The surface covered by this nanobody was a mostly helical, highly polar face of a sulfurtransferase from Gammaproteobacteria. Acidic and basic side chains lined its helices, and a short loop presented a glutamate beside a leucine. All structures here were computed, and every verdict on binding came from calculation rather than experiment.

Target sequence: MLTADPLRRDSEGYLFDPEQWSETVAEAMAREADLTLSDDHWNVLRFMRRHLASEGVAPDVRHVVDFLVAQGELDKKRAKEHLFKLFPYGYMQQACKIAGFQRPRAWSTG

Starting nanobody: QVQLVESGGGSVQAGGSLRLSCAASGSTSGIINMGWYRQAPGKQRELVAAIYSSGFKDYADFVKGRFTISRDNAKNTVYLQMNSLKPEDTAVYYCKANLYSRDDPDGTEPYWGQGTQVTVSS

Structure prediction before any mutation:
């Protein structure tokens, strides 16, 4: 175990251990999808990591939308549009993966 | 500390064009977005357009297609190109910058310019 690190990511590309995450890892994962992380991306990703650290569970898309509404002057509709433009392949498939979360057990949004 | 200086306001006939500029100076690192709000007499201040560091542009429904926001990152300057102006666009236009808060990682700190008058005659 300690001398081997055989598979750090599952077959879908999610980290097995969220504690192995770093901002450098996030940049590498984003580059696989040809995504360069802007300050707007980092705003969301850092919120997601803070939420995990403070609440003990990963935020869902509604938590992130509420954060953007509260932080900025976007209404809920515009916050959803903003988030989609940042992660066009989806919150679960893209944002959660880059944020270093484990694959969700109930994978139903697709 | 960020200071915002607007320019480019004035009077035009309906159907005309104006280009507003907002130059940011001071500690400009950490700007989340910059944009334009307007306030006509007796009305609440309302969003016109904003541009985010990602390049995401947010336009109010009433200005879509007529106004274009853009940014010159080298000058820390945001522009609002206003075409097909209507008398109802008459207002004071304010530049706003939102920065990440130093005290609350989830929060923001807004900075406002002094405003520039736009008057559209029928």
């Amino acid at each position: 175990m300690l001398t081997a690190d055989p598979l750090r990511r599952d077959s879908e590309g999610y980290l097995f251990d969220p504690e192995q995450w770093s901002e450098t890892v996030a940049e590498a994962m984003a580059r696989e999808a040809d995504l360069t992380l802007s300050d707007d991306h980092w705003n969301v990703l850092r919120f997601m990591r803070r939420h995990l650290a403070s609440e003990g569970v990963a935020p869902d898309v509604r938590h992130v939308v509420d954060f953007l509404v509260a932080q900025g002057e976007l209404d809920k509709k515009r916050a959803k549009e903003h988030l989609f433009k940042l992660f066009p392949y989806g919150y679960m498939q893209q944002a959660c993966k880059i944020a270093g979360f484990q694959r969700p057990r109930a994978w139903s949004t697709g | 500390q960020v200071q915002l200086v607007e320019s480019g306001g004035g009077s035009v006939q309906a159907g005309g064009s104006l280009r507003l500029s907002c130059a940011a100076s001071g500690s400009t690192s950490g700007i989340i977005n910059m944009g334009w709000y307007r306030q006509a007499p007796g009305k609440q201040r309302e969003l016109v357009a904003a541009i985010y560091s990602s390049g995401f542009k947010d336009y109010a429904d009433f200005v879509k297609g007529r106004f274009t926001i853009s940014r010159d990152n080298a000058k820390n300057t945001v522009y609002l190109q206003m075409n097909s102006l209507k008398p109802e666009d008459t207002a004071v236009y304010y530049c706003k910058a939102n920065l990440y808060s130093r005290d609350d990682p989830d929060g923001t700190e807004p900075y406002w310019g002094q405003g520039t008058q736009v008057t559209v005659s029928s």

Residues are numbered sequentially along each chain, without an antibody numbering scheme. At the start, the binder's CDR2 stretched from the target's Asp40 across Leu74 and His82 to Arg78 and Lys85, while CDR3 met the target's Asp39, Asn43, Arg50, Gln71 and Glu73. Each design was made from, and compared with, the best one so far, called the template. All substitutions were in the binder.

## Design 1: positions 58, 98 and 107

With D58N in CDR2 and N98R and G107Y in CDR3, predicted affinity was much higher. Asn58 gave up the aspartate's salt bridge to the target's Arg78 but hydrogen-bonded to it instead, stayed against Leu74 and added a bond to the Glu73 backbone. Where Asn98 had made no lasting contact, Arg98 formed a salt bridge with the target's Glu73 and a hydrogen bond to the Gln71 backbone. Tyr107 found no steady partner. Better engagement of the acidic loop was a plausible cause, though no substitution was tested alone. All three entered the template.

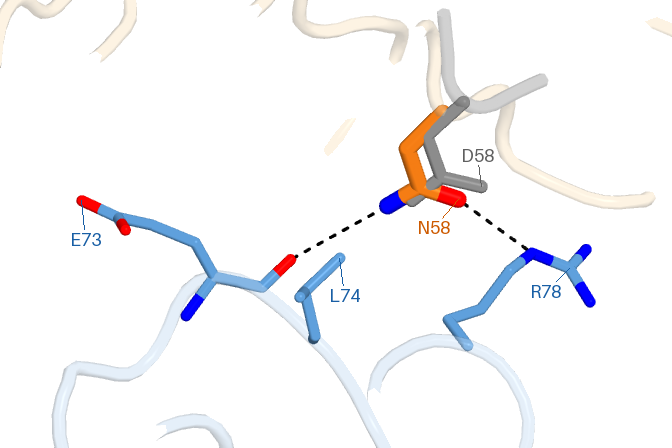
D58N beside the target's Glu73, Leu74 and Arg78, with the old side chain gray, the new one orange and target residues blue. Each close-up shows one of several predicted models, with close polar atoms joined by dashes; the text goes by what most predictions agree on, which may be fewer bonds.

## Design 2: positions 53 and 56

S53G and F56Y, both in CDR2, made a far poorer predicted binder, which could not be placed reliably on the target. Ser53 had hydrogen-bonded to the target's Ser38 and the backbone of Asp39 and Asp40, and Phe56 had rested against Glu81, His82 and Lys85. Removing the first residue's hydroxyl or adding one to the second could have been responsible.

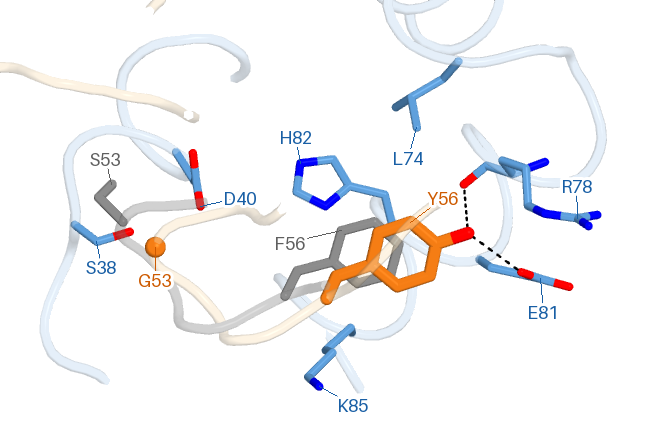
F56Y and S53G near the target's Ser38, Asp40, His82 and Lys85.

## Design 3: position 56

F56R alone was expected to be a weaker binder. The arginine kept none of the phenylalanine's steady contacts with the target's Glu81, His82 and Lys85. A flat ring probably suited this patch better than a flexible, positive side chain close to a lysine.

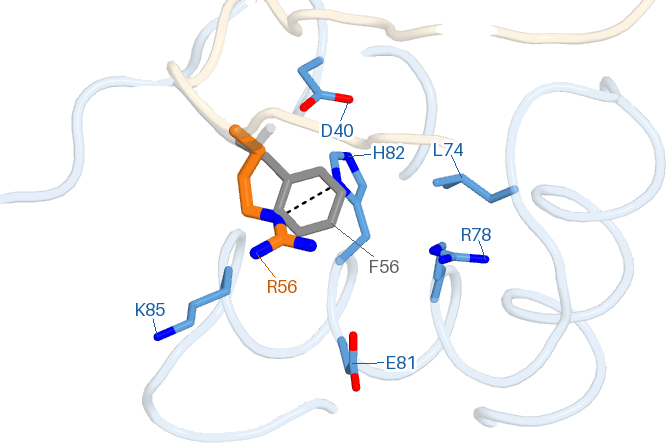
F56R near the target's Glu81, His82 and Lys85.

## Design 4: position 54

The CDR2 substitution S54G came out behind in the prediction. Ser54 had lain against the target's Asp40 and hydrogen-bonded to it, with its backbone bonded to Ser38. Glycine offered only a backbone bond to Asp40, and the binder's Tyr52 lost touch with Asp40 and His82. The small hydroxyl side chain appeared to help seat the whole loop.

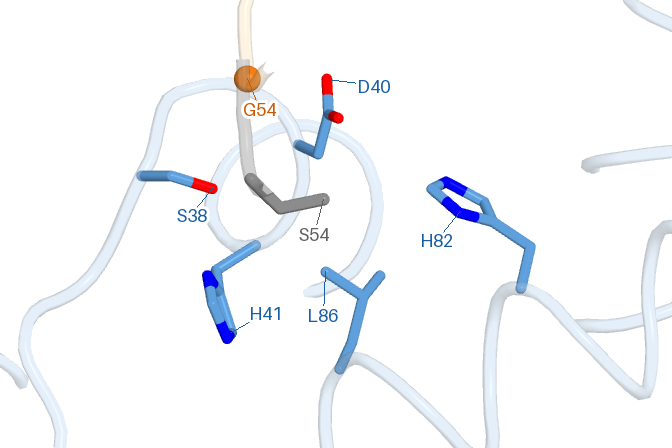
S54G near the target's Ser38, Asp40 and His82.

## Design 5: position 58

Predicted binding was sharply reduced by N58K, and no dependable model of the complex emerged. Asn58 had bridged the target's Glu73 backbone and Arg78 while touching Leu74. Lysine is longer, cannot accept a hydrogen bond through its side chain and would put a positive charge beside Arg78, any of which might explain the loss.

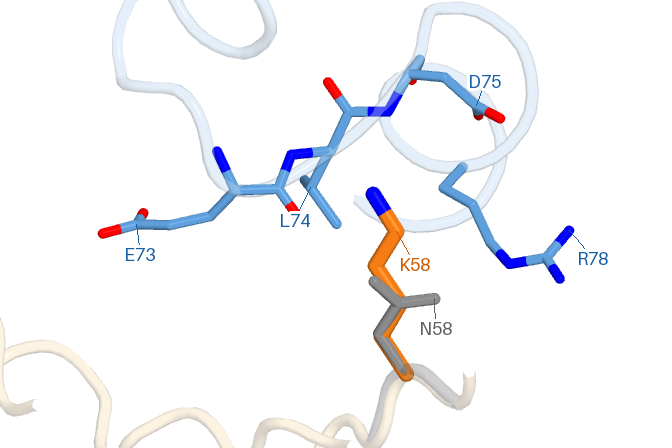
N58K, laid onto the template's pose, near the target's Glu73, Leu74 and Arg78.

## Design 6: position 52

Y52F in CDR2 gave a better predicted binder. The ring kept its contacts with the target's Asp40, Leu74 and His82 and now also touched Glu73, while the binder's framework Tyr37 gained a hydrogen bond to the Gly72 backbone. The tyrosine hydroxyl had shown no hydrogen bond to the target, so removing it may have spared the cost of burying an unpaired polar group. Phe52 was carried forward.

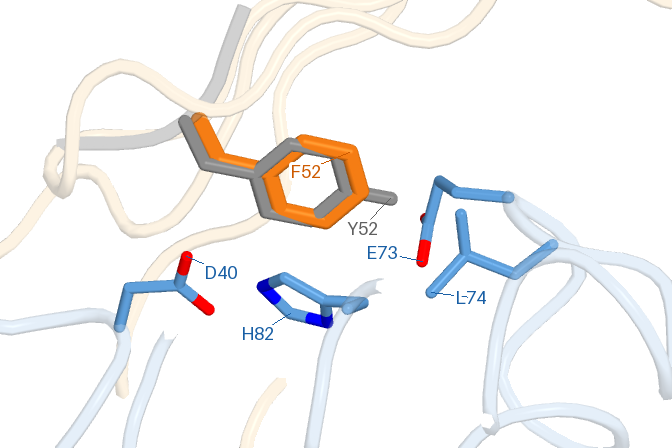
Y52F among the target's Asp40, Glu73, Leu74 and His82.

## Design 7: positions 56 and 98

Pairing F56Y with R98W left predicted affinity far lower. Tyr56 still met the target's Leu74, His82 and Lys85 but no longer Glu81. Trp98 retained the bond to the target's Gln71 backbone, yet replaced the salt bridge to Glu73 with a neutral hydrogen bond. The lost charge pair was a reasonable suspect, although F56Y had now appeared in two designs with poor predictions.

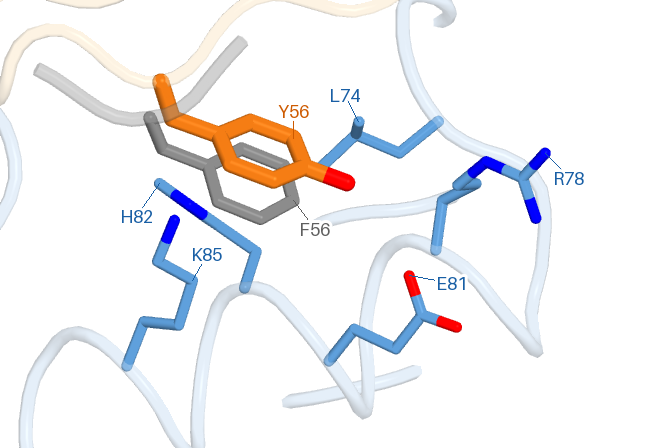
F56Y beside the target's Leu74, Glu81, His82 and Lys85.

## Design 8: position 52

F52N was expected to be a much weaker binder, and its position on the target was uncertain. Phe52 had spanned the target's Asp40, Glu73, Leu74 and His82. A short, polar amide presumably could not fill the space between them.

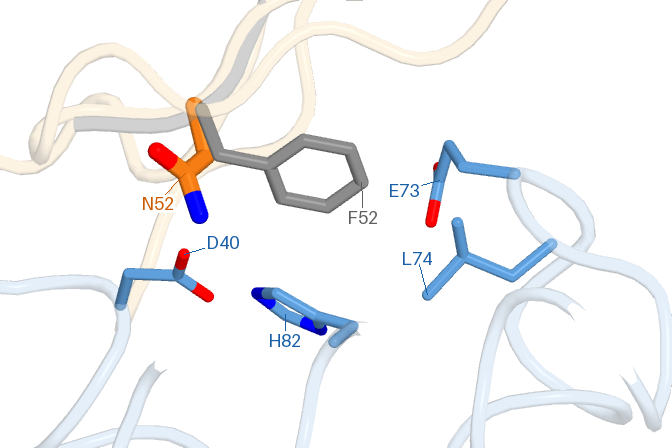
F52N, laid onto the template's pose, among the target's Asp40, Glu73, Leu74 and His82.

## Design 9: positions 31, 54 and 56

I31N in CDR1, together with S54G and F56D, came out far behind in the prediction, without a trustworthy binding arrangement. Ile31 had only grazed the target's Asp39. S54G removed the hydroxyl that bonded to Asp40, already unfavorable by itself, and F56D swapped a ring for an acid near the target's Glu81. These two seemed the likelier causes.

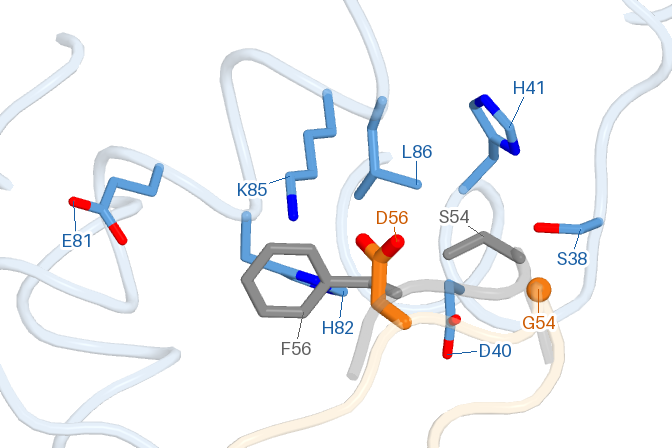
F56D and S54G near the target's Asp40, Glu81, His82 and Lys85.

## Design 10: positions 59 and 107

Predicted binding was essentially unchanged by Y59N in CDR2 and Y107F in CDR3. Tyrosine and asparagine at 59 both merely brushed the target's Arg78. Tyr107 lay against the target's Arg50 in the current template, and Phe107 lost that contact at no evident cost, suggesting that both positions were peripheral. The template was retained.

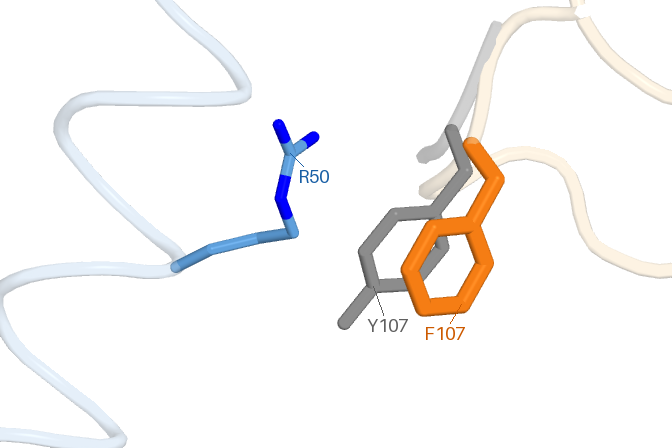
Y107F near the target's Arg50.

## Design 11: positions 52, 53 and 54

Combining F52M, S53T and S54G produced a far poorer predicted binder, with a shifted pose. Met52 reached the target's Leu74 and His82 but not Asp40 or Glu73. Thr53 touched Asp39 without the serine's hydrogen bonds to the target backbone, and Gly54 held Asp40 only through its own backbone. The combined changes apparently loosened CDR2's hold around Asp40.

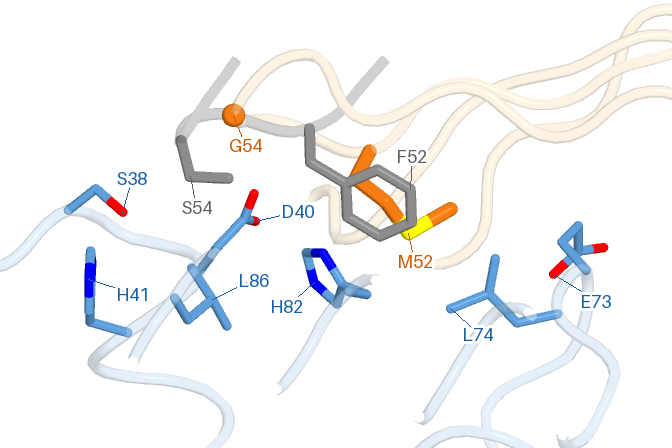
F52M and S54G near the target's Asp40, Glu73, Leu74 and His82.

## Design 12: positions 53, 100 and 106

For S53Y with the CDR3 substitutions Y100G and D106V, predicted affinity was much lower. Tyr53 leaned on the target's Ser38 and bonded to Asp40 through its own backbone, but lacked the serine's bonds to the target backbone. Gly100 lost the tyrosine's contacts with the target's Asp39, Asn43 and Arg46. Val106 rested against the target's Arg50, where Asp106 had made a backbone hydrogen bond. Bulk at 53 and a gap at 100 may both have contributed.

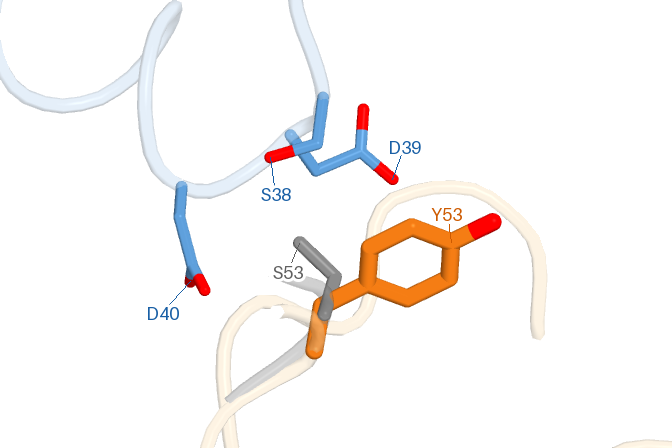
S53Y beside the target's Ser38, Asp39 and Asp40.

## Design 13: positions 53, 106 and 107

S53R, D106P and Y107F together greatly reduced predicted binding, and the complex could not be modelled with confidence. Arginine might seem a match for the target's Asp39 and Asp40, but Ser53 had bonded to their backbone, a role probably better filled by a small residue. Proline could also have distorted CDR3 beside the target's Arg50. Y107F had been tolerated in design 10.

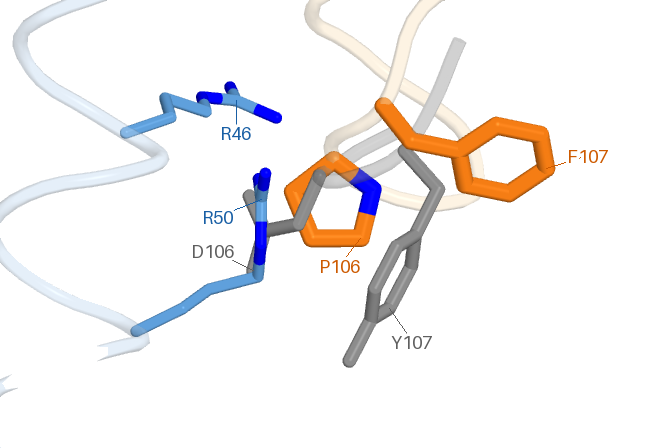
D106P and Y107F near the target's Arg46 and Arg50.

## Design 14: positions 52, 56 and 106

A design carrying F52L, F56L and D106Q was expected to be a far weaker binder and had no credible placement on the target. Both phenylalanines had lain against the target's Leu74 and His82. Leucine preserved their nonpolar character without their broad, flat faces, hinting that shape mattered, although the change beside the target's Arg50 at 106 could not be ruled out.

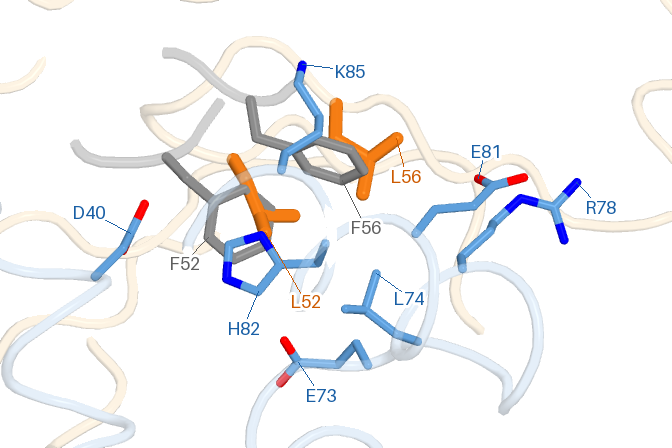
F56L and F52L near the target's Asp40, Leu74, His82 and Lys85.

## Design 15: positions 32, 59 and 105

I32L in CDR1, Y59P in CDR2 and P105D in CDR3 came out behind in the prediction. Leu32 kept the isoleucine's contacts with the target's Asp39 and Asn43 and added Asp40. Position 59 still skimmed the target's Arg78, and Asp105 lost the proline's faint contact with Arg46. These small differences did not explain the result, though adding one proline and removing another may have altered the loops.

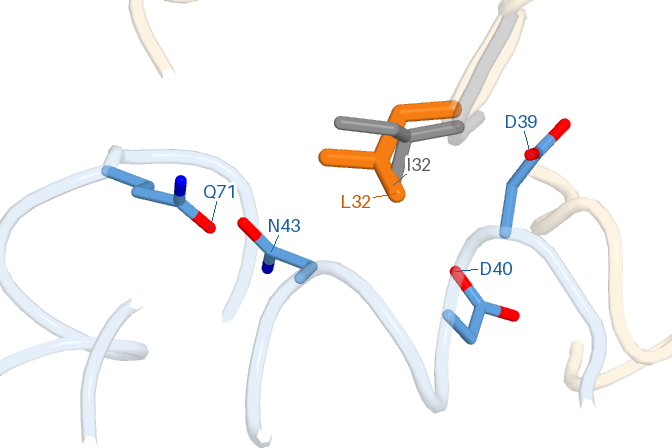
I32L near the target's Asp39, Asp40 and Asn43.

## Design 16: positions 96 and 107

With K96H and Y107W, both in CDR3, predicted affinity stayed about level. His96 touched the target's Glu73 without the lysine's salt bridge, and Trp107 lost the tyrosine's contact with Arg50. The binder's Arg98 and a regained hydrogen bond from its Asn33 may have been enough to satisfy Glu73. Neither substitution was kept.

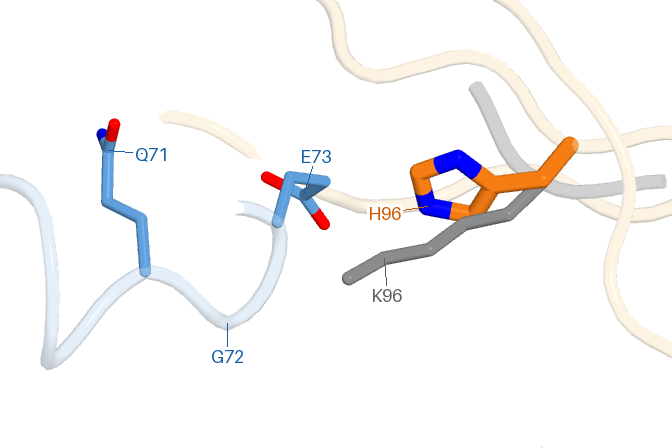
K96H near the target's Gln71, Gly72 and Glu73.

## Design 17: positions 100 and 106

Y100Q and D106E left predicted binding much the same. Gln100 had only a glancing contact with the target's Arg46, giving up the tyrosine's hydrogen bonds to the Asp39 and Asn43 backbone. Glu106 kept its backbone bond to the target's Arg50 and also lay against it. Either those tyrosine bonds were worth little or the two changes offset each other. The template stood.

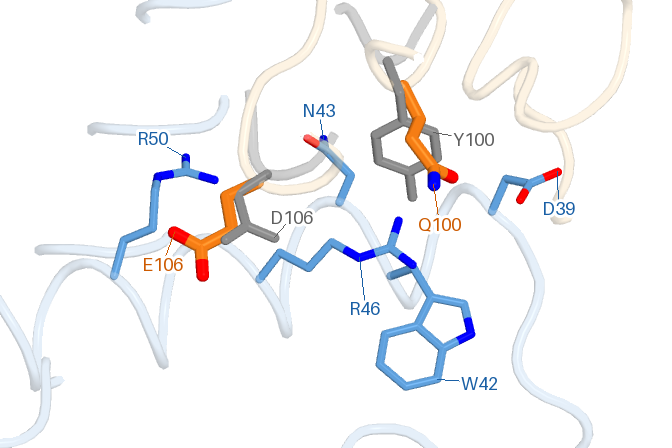
Y100Q and D106E near the target's Asp39, Asn43, Arg46 and Arg50.

## Design 18: positions 52 and 100

F52R with Y100H was a much poorer predicted binder. Arg52 formed a salt bridge with the target's Asp40 and a hydrogen bond to His82, but lost Glu73 and Leu74. His100 only skirted the target's Asn43 and Gln71. Since losing Tyr100 had been tolerated in design 17, the likelier problem was that a charge pair could not replace the ring at 52.

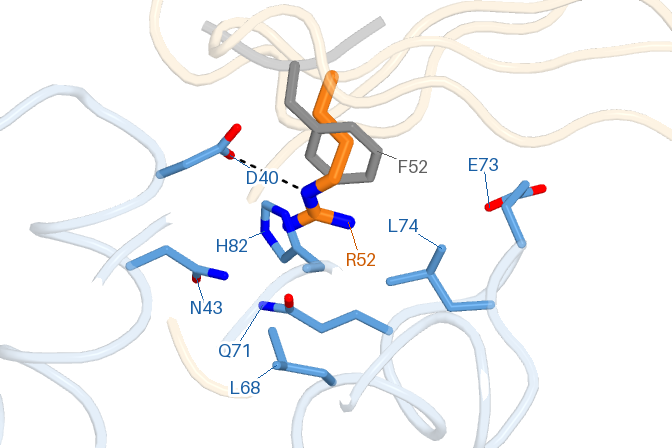
F52R among the target's Asp40, Glu73, Leu74 and His82.

## Design 19: positions 100 and 106

Predicted binding was improved by Y100F and D106S. Phe100 gave up the tyrosine's hydrogen bonds but sat against the target's Asp39, Asn43, Arg46 and, newly, Trp42. Ser106 kept its backbone bond to the target's Arg50, lay against it and removed a negative charge that had been close to the target's Glu23. Closer nonpolar contact and relief of repulsion were both plausible causes and could not be separated. Both substitutions were kept.

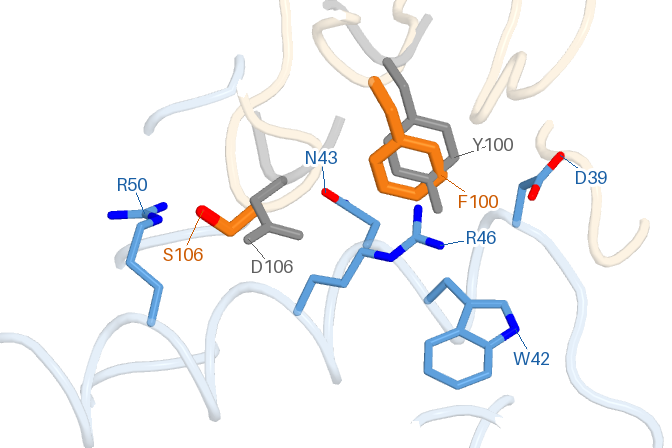
Y100F and D106S near the target's Asp39, Trp42, Asn43, Arg46 and Arg50.

## The resulting nanobody

Design 19 was the best overall, carrying Y52F, D58N, N98R, Y100F, D106S and G107Y. Its interface was modelled with confidence, and its predicted affinity was far higher than that of the starting nanobody.

Final sequence: QVQLVESGGGSVQAGGSLRLSCAASGSTSGIINMGWYRQAPGKQRELVAAIFSSGFKNYADFVKGRFTISRDNAKNTVYLQMNSLKPEDTAVYYCKARLFSRDDPSYTEPYWGQGTQVTVSS

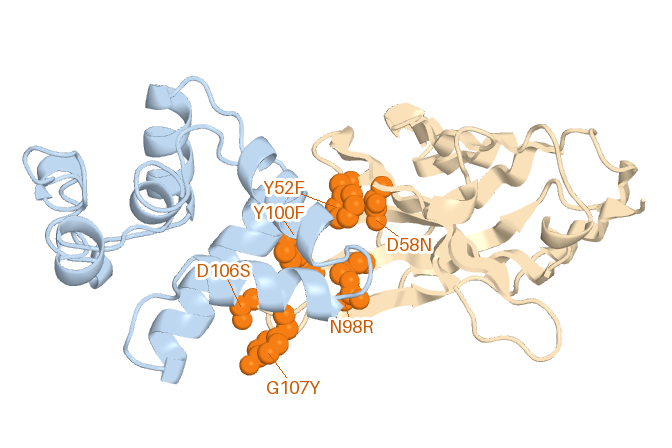
The whole final complex, with the target pale blue, the binder pale orange and side chains that differ from the start shown as orange spheres.

## What the predictions favored

The predictions favored a CDR2 with phenylalanines at 52 and 56, covering the target's Leu74 and His82, and serines at 53 and 54, hydrogen-bonding around its Asp39 and Asp40. At 58, the best designs had a neutral asparagine linking the target's Glu73 backbone to Arg78. Single substitutions supported Phe52, Ser54, Phe56 and Asn58, whereas the case for Ser53 rested on combined changes.

In CDR3, the favored combination placed Arg98 against the target's Glu73, Phe100 beside Trp42 and Arg46, and a small, neutral Ser106 at Arg50, though none of these was isolated. Binder positions 59, 96 and 107 accepted some variation, making them reasonable places to explore.

The predictions argued against a polar or charged residue at 52, arginine at 56, glycine at 54 and lysine at 58. Less directly, they discouraged replacing Ser53 or Arg98, or trading the CDR2 rings for aliphatic side chains. Despite the target's many charges, the modelled interface did best with flat nonpolar rings and short hydrogen-bonding side chains, with positive charge directed at the target's Glu73.